# Nanobody substitutions against a Spirochaetaceae 8-oxo-dGTP diphosphatase

The target was 8-oxo-dGTP diphosphatase from Spirochaetaceae.

Target sequence: MEERLTTAGVLLRGGKVLLALRREGGSVGGLWEFPGGKVRRGEAPEEALVRELREELGLEVEVRECIYTGSFRNGQVRYTLLGFLVETEGEPRLNEMHADLRWWDVGSVREEILVPSDRPLLKALLYRSKE

Starting nanobody, numbered sequentially rather than by an antibody scheme: QVKLEESGGGSVQAGGSLRLSCAASGHIFGGNLMGWFRQVPGKEREGVARILTRGGSTWYADSVRDRFTISQDNAKNTVYLQMNSLKLEDTAIYYCTLLMPTPTDEYGWVSVWGQGTQVTVSS

This is the structural model for those sequences.
């Protein structure tokens, strides 16, 4: 079984979280996700997240604490997902990587809109916001 | 071949403390994720704590947050789990884990698991 390490960024602003809509096609097309991506050899997970958010959203971010780690399978690959809080002064920009970007009220996000692999990260975020 | 050796387990009364150690040896590529899982017989393994050995970022399961602390000694390729205020529910086999990049694949990672060390908390 192949293994991969992947990242997701949780960008919070005014009680809202940024989600990105996946393009149609593939096993999870048409669902929302926390933006991020795979970690390359020789790259720290935080560096990968900075790179991915620059490429996907045009954002320069500061990576803060990791609020989630968990595993999921997609085919013959097991992923370990690291979810980080991130901060930025910039505004996200839609490009060809995603079909849409939207700020969602954190309390209104239903897990059914998210790709299954991100649902535990949403739960982790909601748990922390109750404090 | 990378190997993990756990130590520091044992029996302790509730409210007590233990410190687990995990030493990694062999050809270890940088940028790894080390940590601890635990397993109660008949249940699935659950993650306890992890540390990114580059940068030192940590994560803890909610059930152990504020009681357990993961730390590292990079000179010795060793991570530690300080377990304070132990509860009966913390009784389990604790496994050290290492997730590191492979040398031949840009996105490839490999996990290594220790043999496990028993922690038993009694009233």
């Amino acid at each position: 079984m192949e293994e991969r390490l992947t990242t997701a960024g949780v960008l919070l602003r005014g009680g809202k979280v940024l989600l990105a809509l996946r393009r149609e096609g593939g096993s999870v097309g048409g669902l929302w996700e926390f933006p991020g991506g795979k970690v390359r050899r020789g790259e720290a997970p935080e560096e990968a997240l900075v790179r991915e958010l620059r490429e996907e959203l045009g954002l320069e971010v500061e990576v803060r604490e990791c609020i989630y780690t968990g595993s999921f399978r997609n085919g013959q690959v097991r992923y370990t997902l690291l979810g980080f809080l991130v901060e930025t002064e910039g505004e996200p920009r839609l490009n060809e990587m995603h079909a849409d970007l939207r700020w969602w009220d954190v309390g209104s996000v239903r897990e059914e809109i998210l790709v299954p692999s991100d649902r535990p990260l949403l739960k982790a975020l909601l748990y922390r916001s109750k404090e | 071949q990378v190997k993990l050796e756990e130590s520091g387990g044992g029996s302790v009364q509730a409210g007590g403390s233990l410190r687990l150690s995990c030493a990694a040896s062999g050809h270890i590529f940088g940028g790894n994720l080390m940590g601890w899982f635990r397993q109660v017989p008949g249940k699935e393994r659950e993650g306890v704590a992890r540390i990114l050995t580059r940068g030192g970022s940590t994560w803890y399961a909610d059930s152990v947050r504020d009681r357990f602390t993961i730390s590292q000694d990079n000179a010795k390729n060793t991570v530690y789990l300080q377990m304070n205020s132990l509860k009966l529910e913390d009784t389990a086999i604790y496994y050290c884990t290492l997730l590191m990049p492979t040398p031949t694949d840009e996105y490839g990672w490999v996990s290594v698991w220790g043999q496990g060390t028993q922690v038993t908390v009694s009233s």

All structures and effects on binding were computed, and none was tested by experiment.

## 1. Positions 57 and 58

The first candidate changed S to G at position 57 and T to Y at position 58, both in CDR2. Predicted affinity went down, so the starting design remained the baseline.

Binder S57 had grazed target E46, C66 and F84, whereas glycine made no lasting contact. Position 58 only brushed target C66 with either side chain. Contacts shifted elsewhere, with binder R54 losing target G42 and A44, so the pair may have disturbed the loop's shape.

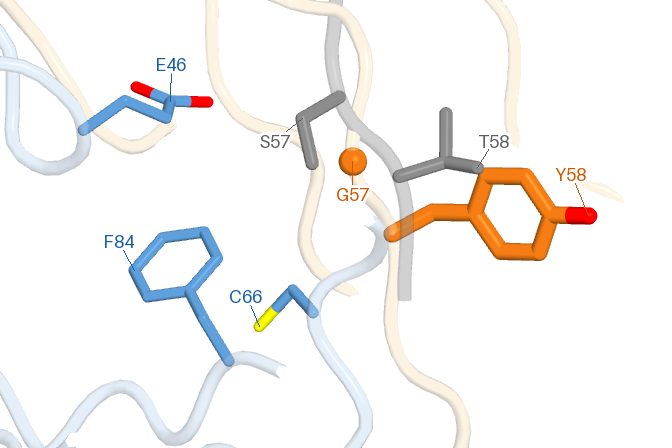
S to G at position 57 and T to Y at position 58, with old side chains gray, new ones orange, and target E46, C66 and F84 blue. In every panel, a dashed line is a polar contact in that particular model; a bond that most other predictions lack is treated as absent in the text.

## 2. Positions 104 and 106

In CDR3, T to M at position 104 came with E to D at position 106. In predicted binding this was neither a gain nor a loss, and the baseline stayed.

Binder E106 had packed against target R40 and formed a salt bridge with it. The shorter aspartate paired with target R41 instead and kept the backbone hydrogen bond to that residue, apparently an even trade. Position 104 remained peripheral.

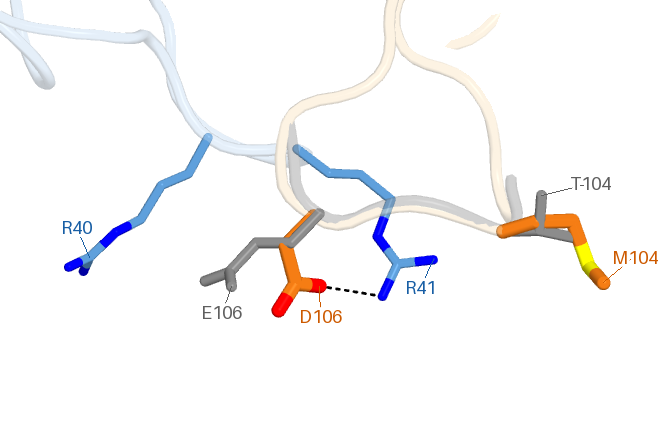
E to D at position 106 and T to M at position 104, beside target R40 and R41.

## 3. Positions 105 and 107

This candidate changed D to Q at position 105 and Y to T at position 107 in CDR3. The computed verdict was a large loss.

Binder D105 had formed a salt bridge with target R4, while binder Y107 lay against target R4, K38, V39 and R40. The variant could not be placed reliably, so its contacts were unknown. Removing a charge and a broad ring together plausibly left this basic patch poorly matched.

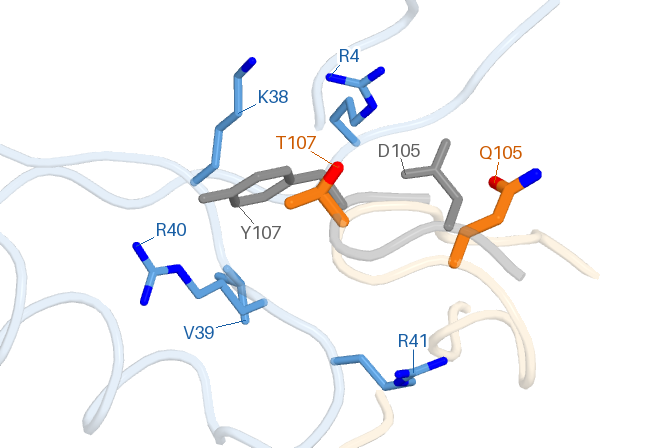
Y to T at position 107 and D to Q at position 105, with target R4 and K38 through R41.

## 4. Positions 105 and 111

CDR3 next received D to W at position 105 and S to N at position 111. Modelled affinity was greatly diminished versus the baseline.

Binder S111 had hydrogen-bonded to target E3 through both backbone and side chain. Asparagine may have fitted that spot badly, or tryptophan may have been too bulky near target R4 and R41. No dependable complex emerged to distinguish these ideas.

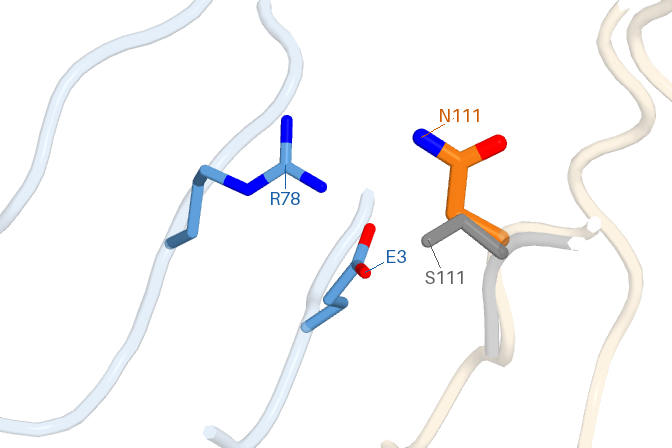
S to N at position 111, with target E3 and R78.

## 5. Positions 57 and 111

S to G at position 57 returned, now with S to A at position 111. Predicted affinity fell sharply.

Alanine has no hydroxyl, and binder A111 lost even the backbone hydrogen bond to target E3. Binder G57 only skimmed target C66, and other CDR2 contacts rearranged. The lost bonds were a likely cause, although the glycine had also appeared in the unfavorable first candidate and could have shared the blame.

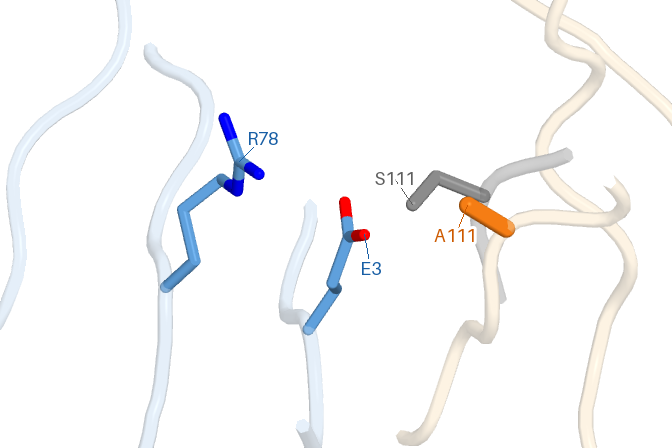
S to A at position 111, with target E3 and R78.

## 6. Positions 54 and 107

R to S at position 54 in CDR2 was paired with Y to F at position 107 in CDR3. For predicted binding, this was a step backward.

Binder R54 had made a salt bridge with target E47, packed against A44 and hydrogen-bonded to the G42 backbone. Serine kept none of this. Binder F107 preserved most ring packing but lost target V39 and, lacking a hydroxyl, the hydrogen bond to target R40. Either change could have mattered.

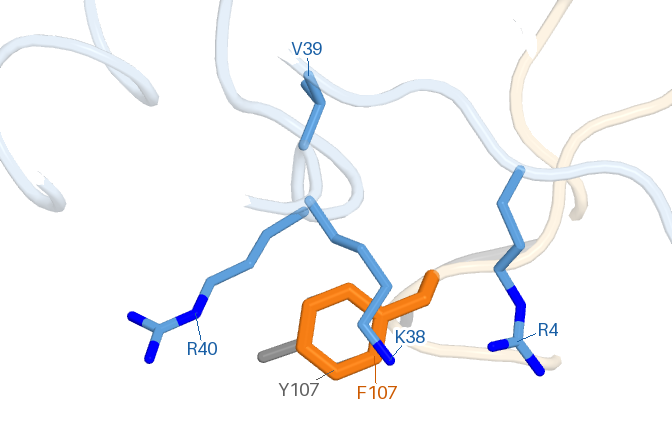
Y to F at position 107, against target R4, K38, V39 and R40.

## 7. Positions 99 and 103

This candidate changed L to R at position 99 and P to I at position 103 in CDR3. The prediction was a heavy loss.

Binder L99 had rested against target T80, and the backbone of binder P103 had hydrogen-bonded to target R41. The variant's placement was uncertain. A charge at a packing position and the removal of proline's restraint on the loop were both possible causes.

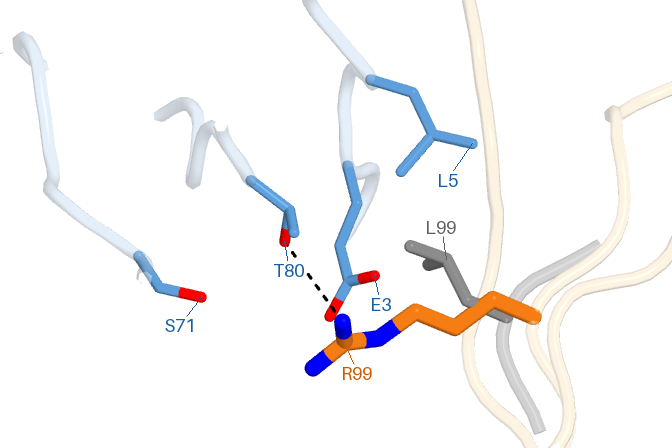
L to R at position 99, with target E3, L5, S71 and T80.

## 8. Positions 52 and 108

L to N at position 52 in CDR2 accompanied G to H at position 108 in CDR3. Expected affinity was retained, and neither substitution was carried forward.

Binder N52 kept leucine's packing against target P45 and added a hydrogen bond to target E46. Binder H108 reached target E2, which glycine had not. Losses elsewhere, including the salt bridge from binder D105 to target R4, may have offset these additions.

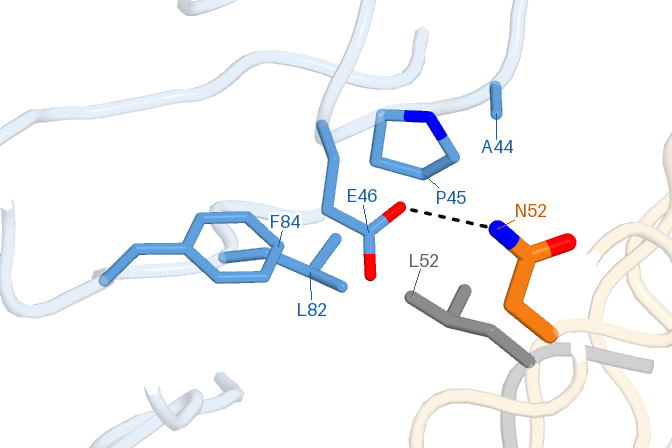
L to N at position 52, with target A44, P45, E46, L82 and F84.

## 9. Positions 105 and 107

D to S at position 105 was combined with Y to F at position 107. Predicted affinity dropped.

Binder S105 gave up the salt bridge to target R4 and the backbone hydrogen bond to target R41. Binder F107 still lay against target K38 and R40, but lost R4, V39 and the hydrogen bond to R40. Both phenylalanine candidates thus suggested a role for the hydroxyl, though neither isolated it.

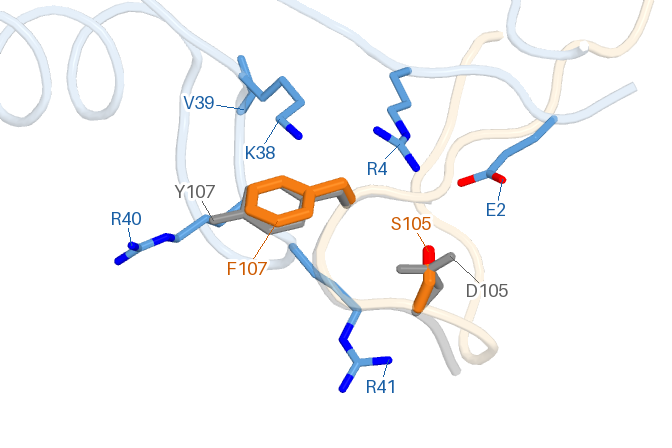
Y to F at position 107 and D to S at position 105, with target E2, R4 and K38 through R41.

## 10. Positions 50 and 106

R to G at position 50 in CDR2 came with E to T at position 106 in CDR3. In modelled binding, this was a long step backward.

Glycine removed binder R50's packing and hydrogen bond with target T69, and nearby binder L52 and R54 lost contacts too. Binder T106 gave up only the salt bridge to target R40. Since candidate 2 had tolerated losing that bridge, position 50 was the likelier cause.

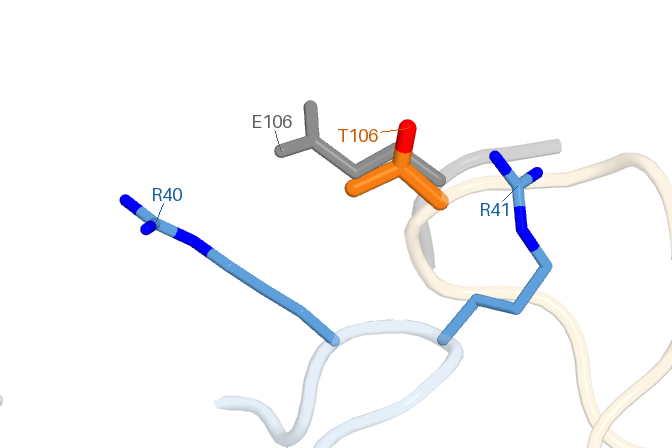
E to T at position 106, beside target R40 and R41.

## 11. Positions 33 and 109

This candidate changed L to G at position 33 in CDR1 and W to S at position 109 in CDR3. The computed result was a severe loss.

Binder L33 had made only glancing contacts, but binder W109 had packed across target E3, R4, L5 and V39 and hydrogen-bonded to the E3 and V39 backbones. No trustworthy arrangement was found for the variant. Serine probably could not replace so large a ring, although the glycine may have contributed.

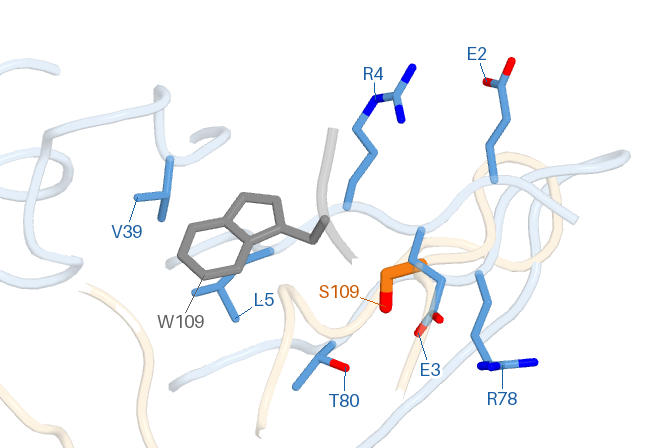
W to S at position 109, with the variant laid onto the earlier design's pose near target E3, R4, L5 and V39.

## 12. Positions 108 and 110

CDR3 received G to K at position 108 and V to K at position 110. Predicted affinity improved, and this candidate became the baseline.

Binder K108 packed against target E2, while binder K110, like valine, only grazed target E3. Binder D105 and Y107 lost their contacts with target R4. Histidine at position 108 had also reached target E2 without a net gain, so positive charge near these glutamates may have helped, although no new salt bridge appeared.

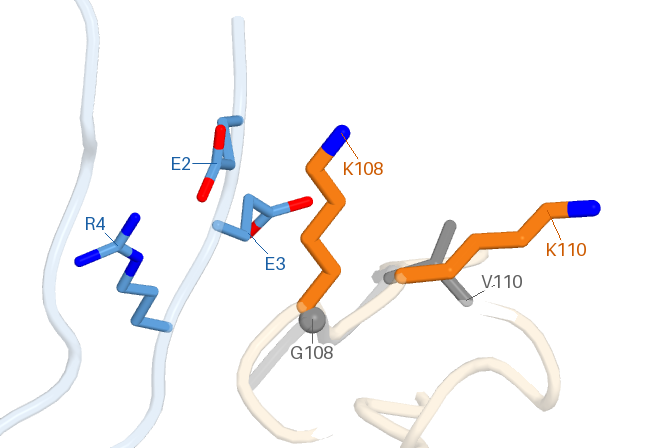
G to K at position 108 and V to K at position 110, with target E2, E3 and R4.

## 13. Positions 33 and 99

With both lysines in place, L to W at position 33 was paired with L to N at position 99. Predicted affinity fell steeply.

In the baseline, binder L33 brushed target T80 and L82, and binder L99 packed against target E3 and T80. The variant had no reliable binding geometry. Tryptophan may have crowded this patch, and asparagine, like arginine earlier, may have been too polar for position 99.

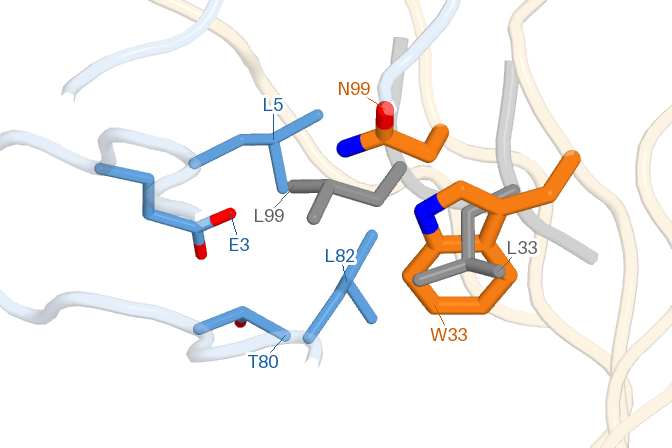
L to N at position 99 and L to W at position 33, with target E3, L5, T80 and L82.

## 14. Positions 59 and 104

W to A at position 59 in CDR2 accompanied T to F at position 104 in CDR3. For predicted binding, this was a major setback.

Binder W59 had covered target C66, I67, Y68 and T69, of which alanine reached only C66. Position 104 still just skimmed target R41, though binder D105 lost its backbone hydrogen bond there. The missing aromatic surface seemed the stronger explanation.

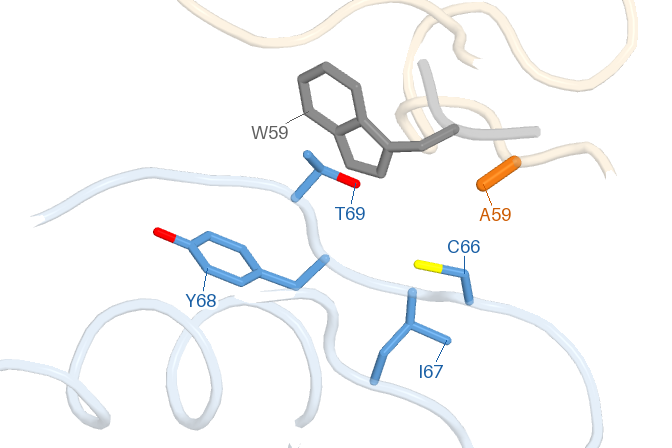
W to A at position 59, against target C66 through T69.

## 15. Positions 32 and 52

This candidate changed N to S at position 32 in CDR1 and L to T at position 52 in CDR2. The computed verdict was a large gain, and both substitutions entered the baseline.

Binder T52 kept the contact with target P45 and added packing and a hydrogen bond with target E46. Threonine's methyl and hydroxyl plausibly suited this partly nonpolar, partly acidic spot. Binder L33 and L99 also gained packing against target L82 and L5, respectively.

Asparagine at position 52 had bonded to target E46 without a net gain, so that bond was probably not the whole story. Position 32 made no stable contact before or after, but could have acted indirectly.

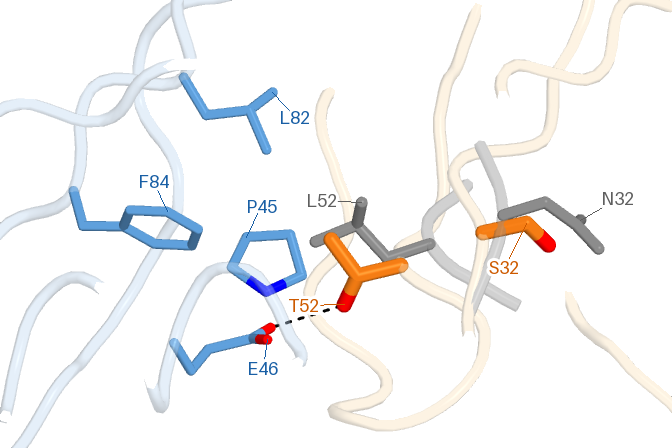
L to T at position 52 and N to S at position 32, with target P45, E46, L82 and F84.

## 16. Positions 103 and 111

In CDR3, P to W at position 103 came with S to E at position 111. Modelled affinity was far below the baseline's.

The nanobody adopted a different pose, losing these positions' hydrogen bonds to target R41 and E3. Binder W103 instead grazed target R102, and binder E111 formed a salt bridge with target R110. Repulsion from target E3 or a reshaped loop may have disfavored the original arrangement.

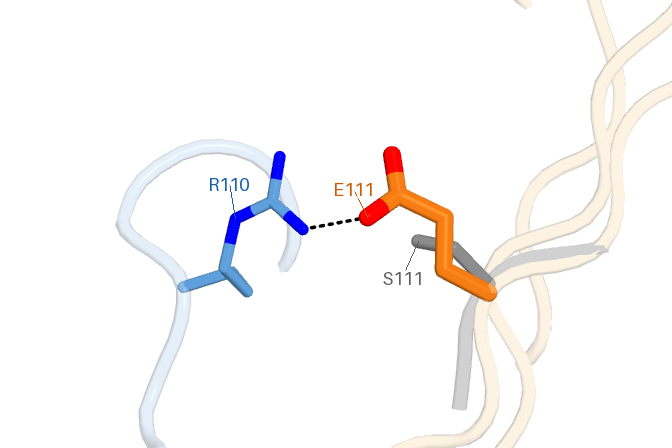
S to E at position 111 near target R110, with the old binder laid onto the new pose.

## 17. Positions 106 and 110

E to Y at position 106 was combined with K to F at position 110. Predicted affinity stayed about the same, and the baseline was kept.

Binder Y106 lost the salt bridge to target R40 but retained the packing there and the backbone hydrogen bond to target R41. Binder F110, like lysine, scarcely met target E3. Neither charge appeared essential, though added packing by binder R50 and L99 may have compensated.

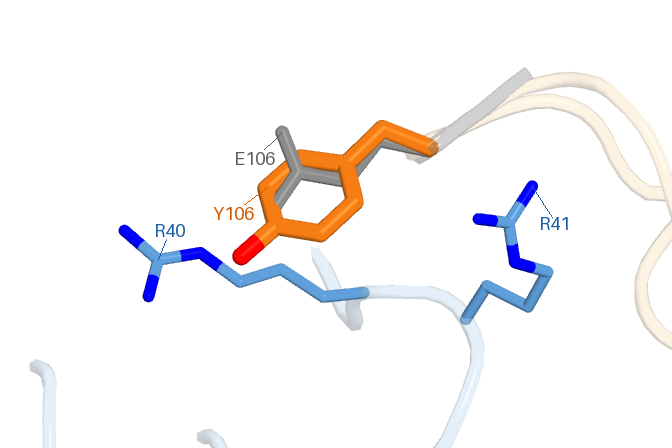
E to Y at position 106, beside target R40 and R41.

## What the predictions favored

The best design was candidate 15, predicted to bind far better than the start. It carried N to S at position 32, L to T at position 52, G to K at position 108 and V to K at position 110.

Final sequence: QVKLEESGGGSVQAGGSLRLSCAASGHIFGGSLMGWFRQVPGKEREGVARITTRGGSTWYADSVRDRFTISQDNAKNTVYLQMNSLKLEDTAIYYCTLLMPTPTDEYKWKSVWGQGTQVTVSS

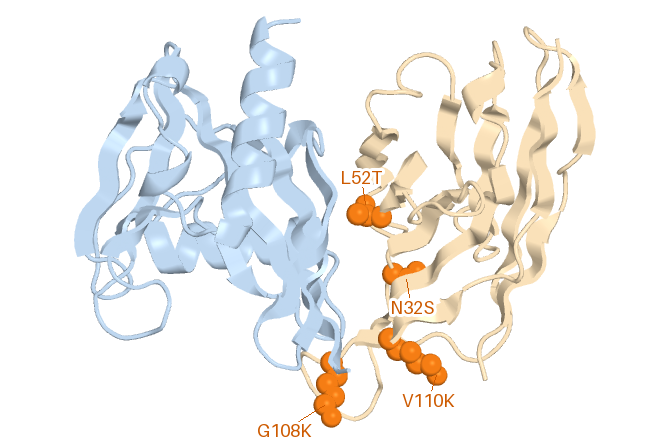
The whole final complex, with the target pale blue, the binder pale orange and side chains that differ from the start as orange spheres.

Because substitutions came in pairs, preferences at single positions remained inferences. In CDR3, the predictions favored tryptophan at 109 across target E3 to L5 and V39, tyrosine at 107 along target K38 to R40, serine at 111 bonding to target E3, and nonpolar leucine at 99 against target L5 and T80. Binder P103, D105 and E106 held target R41 through their backbones, and position 106 tolerated quite different side chains. Lysines at 108 and 110 were favored together near target E2 and E3, though 110 also accepted phenylalanine.

In CDR2, the predictions favored tryptophan at 59 over target C66 to T69, arginine at 54 beside target E47, and a small polar threonine at 52 against target P45 and E46, accompanied by serine at 32 in CDR1. They argued against shrinking the binder's contacting aromatics or its arginines at 50 and 54, putting polar residues at 99, and replacing binder L33, S57, P103, D105 or S111 in the combinations tried.